User: The target is a HicB-like antitoxin domain-containing protein from Actinomycetota, possibly just one domain of it.

Target sequence: MGRAVHIPYTVEQDEDGVWCAHAYVGRVGCNGNGDTREDALADLHEAVLMILEDDGAPDEFTIMLDVA

Starting minibinder, 87 residues: PSPREKKIIAELEILRGLVKINLESGEPDENQLRKAIDRMTLLAAFLASLAYEIIEIYEDIKKNKNLSKAVRNKARMMIPEVERRLQ

Computed backbone of the complex, before any changes:
Amino acid sequence: MGRAVHIPYTVEQDEDGVWCAHAYVGRVGCNGNGDTREDALADLHEAVLMILEDDGAPDEFTIMLDVA
Amino acid sequence: PSPREKKIIAELEILRGLVKINLESGEPDENQLRKAIDRMTLLAAFLASLAYEIIEIYEDIKKNKNLSKAVRNKARMMIPEVERRLQ
């Protein structure tokens, strides 16, 4: 039985054309970077999960990311 | 240092070694580097005294032209987050 955690984020391309996503989980900033928007969000998602697993995240965790 | 702090310091030493292997490799494992960056940023949140060491590692990743732009930018963009721990 999973629970959704809503994590607001931003995503944008930088001057090199790299997709850069950023979010805070509590006070910890994390990012995701990639050649496509989807790759950057997947990278960010992994970073968020790592933090939440250290803070006792549910074993069926799913996050909801909003596009900025 | 406390037992928890010793574990955090030991984990950073492992991650530093993983990064070094990849920076010296002709075929770096970029997924491993991404995970190392995420983990080291979290370690700096747990123990701020590691921030300078972690920033030095990110500088080495950022400047390594054998790595993709995405991985280098990941390291570069996390430097301010780690620096915030020195406040």

How does this design sit on the target?

Model: The structures and binding outcomes here are all computed predictions, not measurements. Binder helix 2 lies against the target helix carrying Asp43, Ala47, Met50, Ile51 and Asp54. Binder helix 4 follows the target's strands, hydrogen bonding to the backbone at Arg27, Gly29 and Asn31. This design is the initial baseline, the best so far against which a mutant is compared.

User: The first mutant combines Thr41Val, Leu42Ile and Arg85Leu. On the target, the threonine grazes Gly29, the leucine rests on Val28, Met50, Ile51 and Asp54, and the arginine hydrogen bonds to Arg27's backbone. Does predicted binding go down?

Model: No, it rises sharply, and this mutant becomes the baseline. Val41 meets target Val28, Ile42 sits against target Met50 and Ile51, and Leu85 touches target Arg27. Binder Met77, Glu81 and Arg84 gain contacts with target Asn31, His22 and Tyr24 respectively, while binder Arg76 loses its salt bridge to target Asp14. Better hydrophobic fit may contribute, but no substitution can be credited alone.

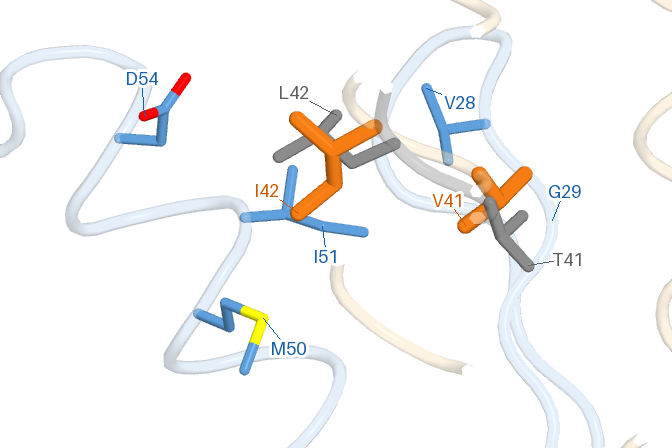
Leu42Ile and Thr41Val, with old side chains gray, new ones orange, and target Val28, Gly29, Met50, Ile51 and Asp54 blue. The close-ups each come from a single predicted structure, whose polar contacts are dashed; the text goes by what most predictions agree on, which may be fewer bonds.

User: Binder Phe46 lies against target Asp54. True or false: Phe46Lys is predicted to outperform the baseline.

Model: True, modelled binding improves, and Lys46 joins the baseline. It forms a salt bridge with target Asp54, which binder Ile42 now also touches. A positive charge probably suits that carboxylate better than an aromatic ring does.

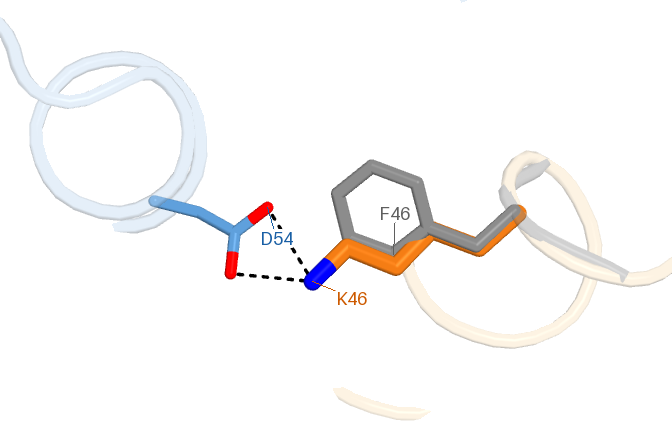
Phe46Lys beside target Asp54.

User: Binder Lys35 touches target Met50, and binder Ala45 makes a backbone hydrogen bond with target Arg27. Binder Lys74 bonds to the target's Asn31 backbone, leans on its Asn33 and pairs with its Asp43. In what direction, if any, do Lys35Met, Ala45Gln and Lys74Ser together move predicted binding?

Model: Steeply downward. The mutant has no reliable placement, so its contacts are unknown. Losing the Lys74 salt bridge is one plausible cause among the changes.

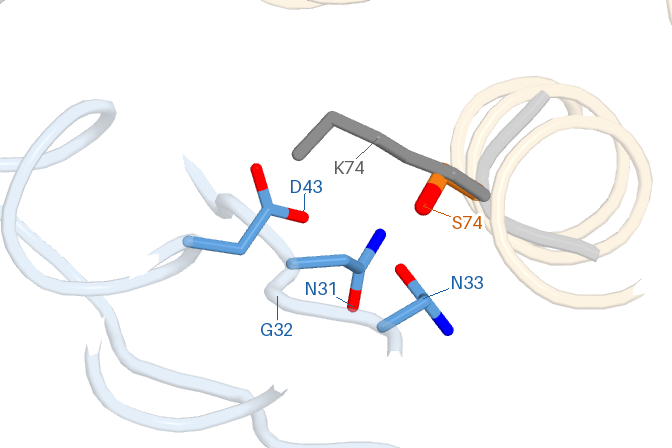
Lys74Ser overlaid on the baseline pose, with target Asn31, Gly32, Asn33 and Asp43.

User: Lys74His changes only that lysine, the partner of target Asn31, Asn33 and Asp43. True or false: it strengthens predicted binding.

Model: False; modelled binding is far weaker, with no dependable arrangement of the complex. Histidine is shorter and mostly neutral, so it probably cannot replace lysine's interactions.

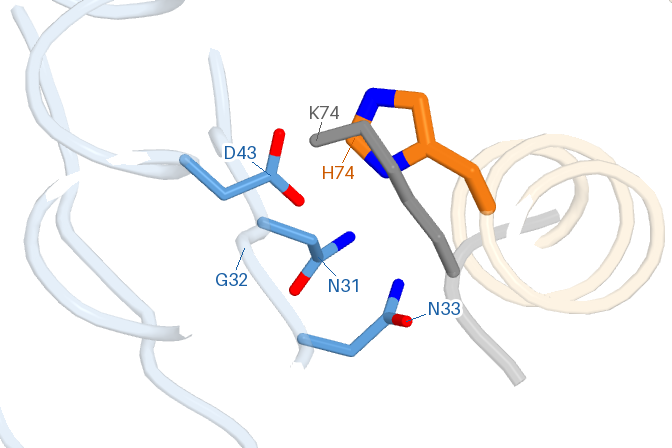
Lys74His near target Asn31, Gly32, Asn33 and Asp43.

User: Consider Glu11Lys, Asp38Asn and Arg39Glu. Glu11, in binder helix 1, has no stable target contact. Asp38 touches target Ala47 and Met50, near the like-charged Asp43, while Arg39 touches target Met50 and pairs with Asp54. Does predicted binding drop?

Model: No, it stays about level, and the baseline is kept. Asn38 retains the packing, while Glu39 lacks the salt bridge and only brushes target Met50. Binder Lys69 reaches target Asp16, and binder Asn73 leaves target Val18. Relieving repulsion might offset the lost bridge, or neither may matter much.

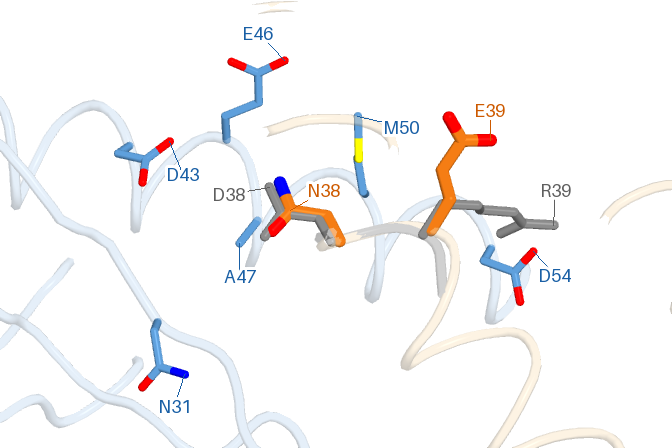
Asp38Asn and Arg39Glu with target Asn31, Asp43, Glu46, Ala47, Met50 and Asp54.

User: Binder Met78 covers Cys30 and Asn31 on a target strand. True or false: Met78Val is expected to outperform the baseline.

Model: False, it is predicted to bind less well. Val78 touches only target Asn31. Binder Val41 also loses target Val28, and binder Met77 loses its backbone hydrogen bond with target Asn31. Valine seems too short to fill methionine's space.

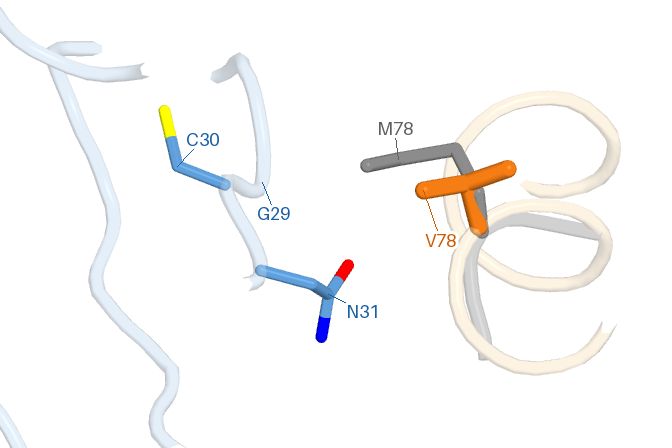
Met78Val against target Gly29, Cys30 and Asn31.

User: Binder Lys35 rests on target Met50. Which way, if any, does Lys35Glu move predicted binding?

Model: It stays about the same, so the baseline stands. Glu35 hardly reaches target Met50, suggesting that neither this contact nor the charge here matters much.

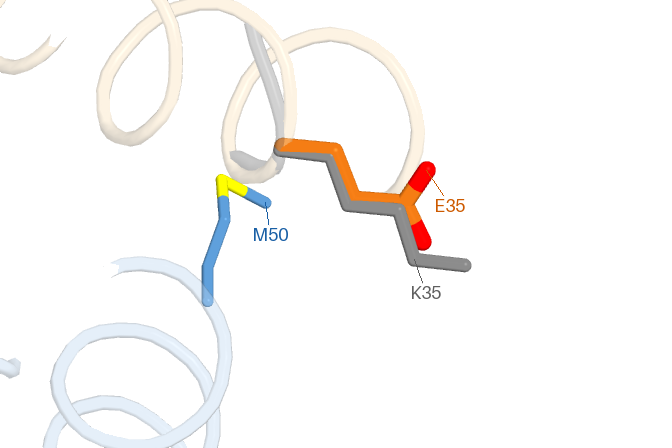
Lys35Glu beside target Met50.

User: Binder Glu81 hydrogen bonds to target His22 and touches target Gly29. True or false: Glu81Phe strengthens predicted binding.

Model: False; it is essentially unchanged, and Glu81 stays. The ring spreads across target His22, Tyr24, Gly29 and Cys30, with small contact shifts elsewhere along binder helix 4. Broader packing may compensate for the lost hydrogen bond.

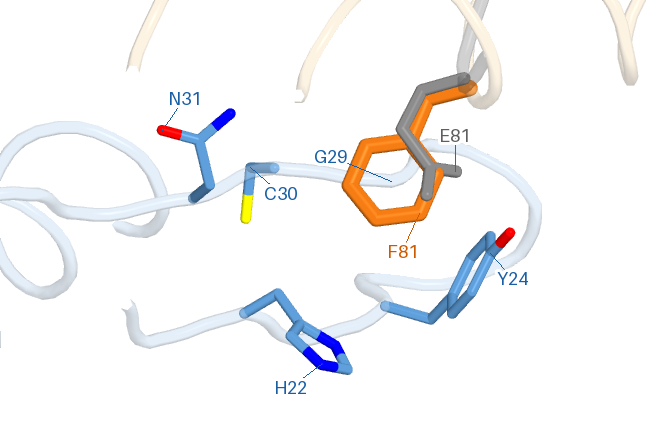
Glu81Phe among target His22, Tyr24, Gly29, Cys30 and Asn31.

User: Lys74Arg keeps the positive charge where the binder's lysine links target Asn31 and Asp43. Does predicted binding fall?

Model: Yes, a long way, and no trustworthy pose emerges. Charge alone appears insufficient: arginine's broad, flat tip may not fit where lysine's compact amino group does.

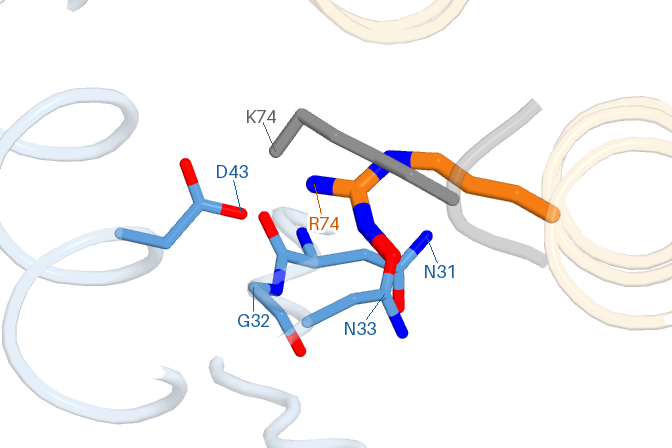
Lys74Arg near target Asn31, Gly32, Asn33 and Asp43.

User: Lys74Glu reverses the charge of that same partner of target Asp43. True or false: this mutant is predicted to beat the baseline.

Model: False, its computed binding is far poorer, and its position on the target is uncertain. Repulsion from target Asp43 could contribute, though the histidine and arginine mutants suggest that losing lysine is enough.

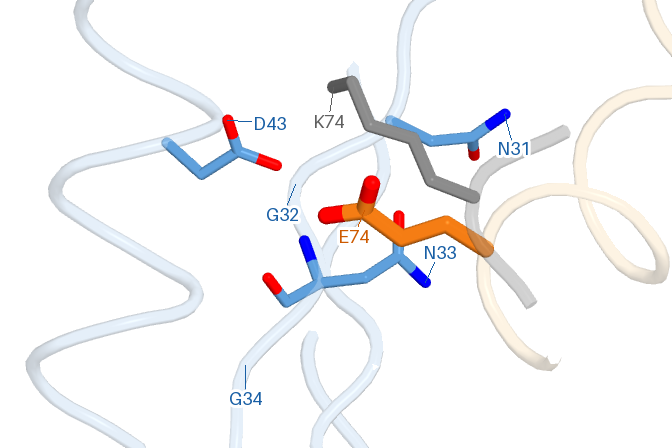
Lys74Glu overlaid on the baseline pose, with target Asn31, Gly32, Asn33, Gly34 and Asp43.

User: Binder Asp38 sits on target Ala47 and Met50, close to target Asp43. In what direction, if any, does Asp38Ala shift predicted binding?

Model: Sharply downward. Ala38 keeps both packing partners and removes the like-charge pairing, so the contacts do not explain the loss. Since asparagine is tolerated in a combined mutant, a small polar side chain may be what matters.

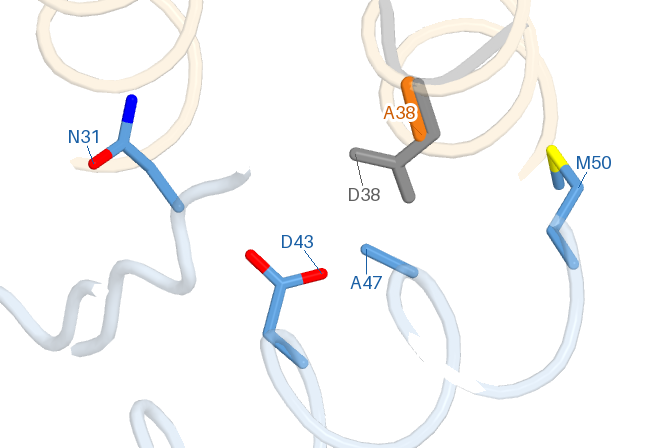
Asp38Ala with target Asn31, Asp43, Ala47 and Met50.

User: Take Lys74Ser, Glu81Ile and Arg84Tyr. On the target, the lysine engages Asn31, Asn33 and Asp43, the glutamate His22 and Gly29, and the arginine Tyr24 and Arg27's backbone. True or false: the combination strengthens predicted binding.

Model: False; it weakens greatly, and the binder cannot be placed with confidence. Losing Lys74 could suffice, so the other substitutions cannot be judged.

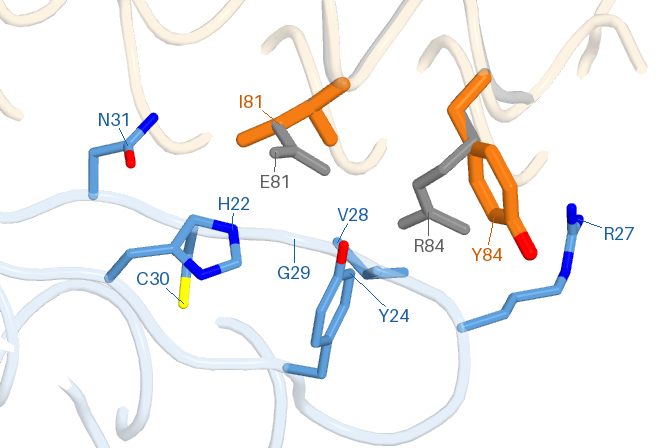
Glu81Ile and Arg84Tyr overlaid on the baseline pose, with target His22, Tyr24 and Arg27 through Asn31.

User: Binder Ile42 nestles against target Met50, Ile51 and Asp54. After Ile42Ala, does predicted binding go down?

Model: Yes, by a wide margin. Ala42 loses target Met50 and only skims target Ile51 and Asp54. A methyl group probably leaves this largely hydrophobic patch underfilled.

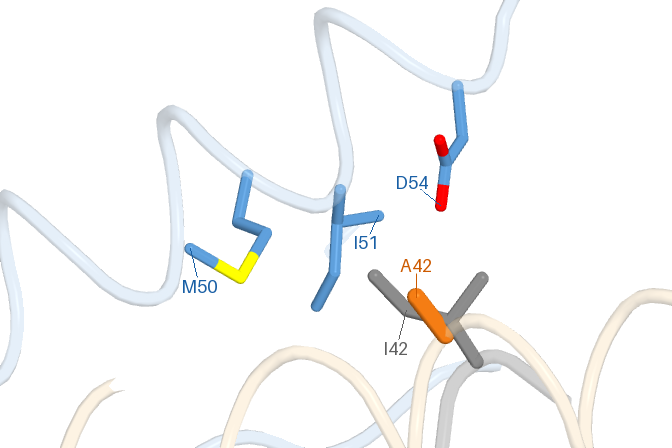
Ile42Ala facing target Met50, Ile51 and Asp54.

User: Ile42Phe offers that same patch a larger side chain. True or false: it is expected to outperform the baseline.

Model: False, predicted binding is much worse. Phe42 touches target Ile51 and Asp54 but misses Met50. Together with alanine, this suggests that the site selects for size and shape as well as hydrophobicity.

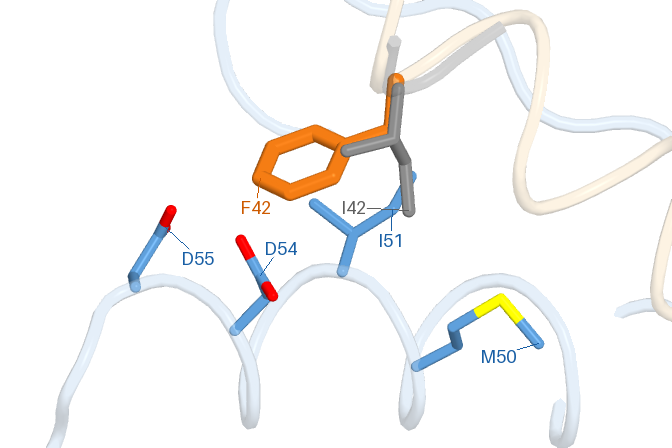
Ile42Phe facing target Met50, Ile51, Asp54 and Asp55.

User: Binder Asp38 touches target Ala47 and Met50, binder Ala45 bonds with target Arg27, and binder Lys46 pairs with target Asp54. Which way, if any, do Asp38Ile, Ala45Leu and Lys46Tyr move predicted binding?

Model: Far downward, leaving no reliable contacts to inspect. Losing the polar residue at 38 and the salt bridge at 46 would fit the other results, but their effects cannot be separated from the added bulk at 45.

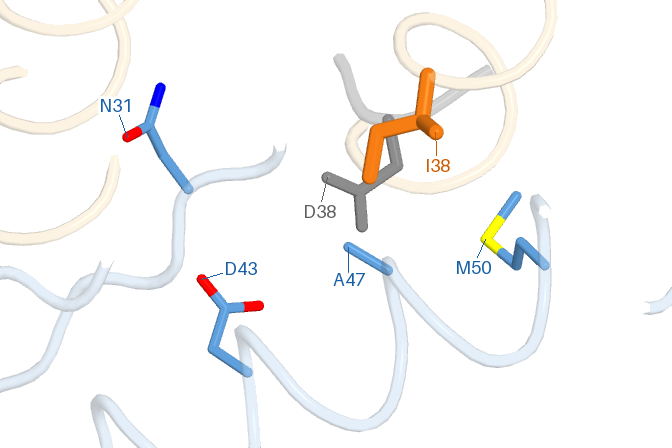
Asp38Ile near target Asn31, Asp43, Ala47 and Met50.

User: Consider Asp38Lys, Val41Thr and Glu81Asp. On the target, the aspartate touches Ala47 and Met50 near Asp43, the valine meets Val28, and the glutamate engages His22 and Gly29. True or false: these substitutions strengthen predicted binding.

Model: False; it becomes far weaker. Lys38 gains salt bridges to target Asp43 and Glu46, and Asp81 keeps the bond to target His22. However, Thr41 only grazes target Val28 and Gly29, binder Arg34 loses its bond to the target's Asn33 backbone and its packing against Asp43, and binder Ala70 leaves target Gly34. These losses may outweigh the new charge pairs, though no single substitution can be blamed.

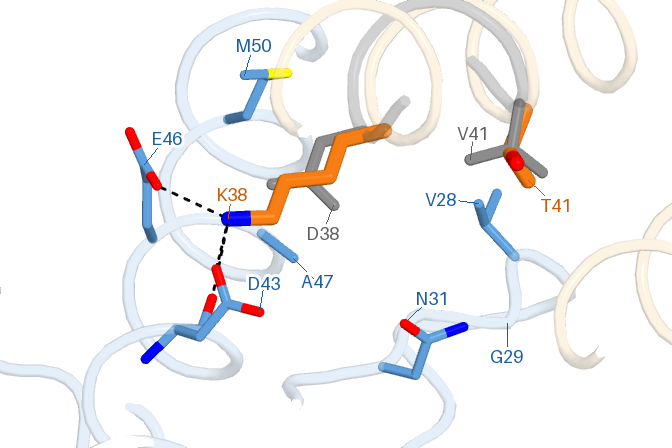
Asp38Lys and Val41Thr with target Val28, Gly29, Asn31, Asp43, Glu46, Ala47 and Met50.

User: Which design ranks highest overall?

Model: The baseline carrying Thr41Val, Leu42Ile, Phe46Lys and Arg85Leu. It has a confidently modelled interface and is predicted to bind far better than the start.

Its sequence: PSPREKKIIAELEILRGLVKINLESGEPDENQLRKAIDRMVILAAKLASLAYEIIEIYEDIKKNKNLSKAVRNKARMMIPEVERLLQ

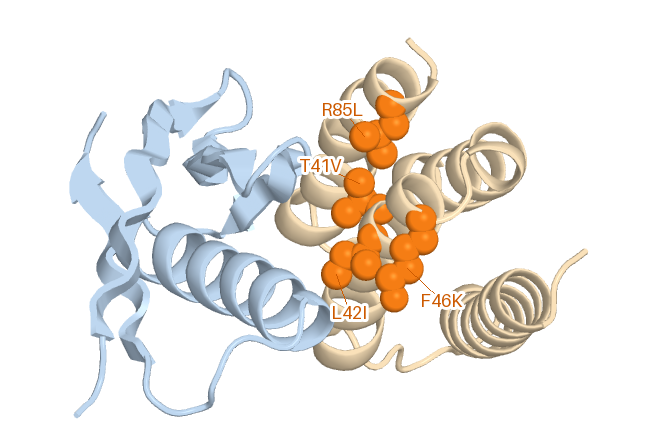
The whole final complex, with the target pale blue, the binder pale orange and side chains that differ from the start as orange spheres.

User: What does this target want from a binder?

Model: On binder helix 4, the predictions favor lysine specifically at 74, linking the target's Asn31 backbone and Asp43, and methionine over valine at 78, covering target Cys30. On helix 2, they favor a medium-sized aliphatic residue at 42 against target Met50 and Ile51, lysine at 46 opposite target Asp54, and a small polar residue at 38. Binder Val41 may help, though it is never varied alone. Binder positions 35 and 81 are more permissive, accepting glutamate and phenylalanine respectively.

The predictions argue against replacing binder Lys74, even with arginine, making 42 tiny or aromatic, or trimming 38 to alanine just to remove an apparent charge clash.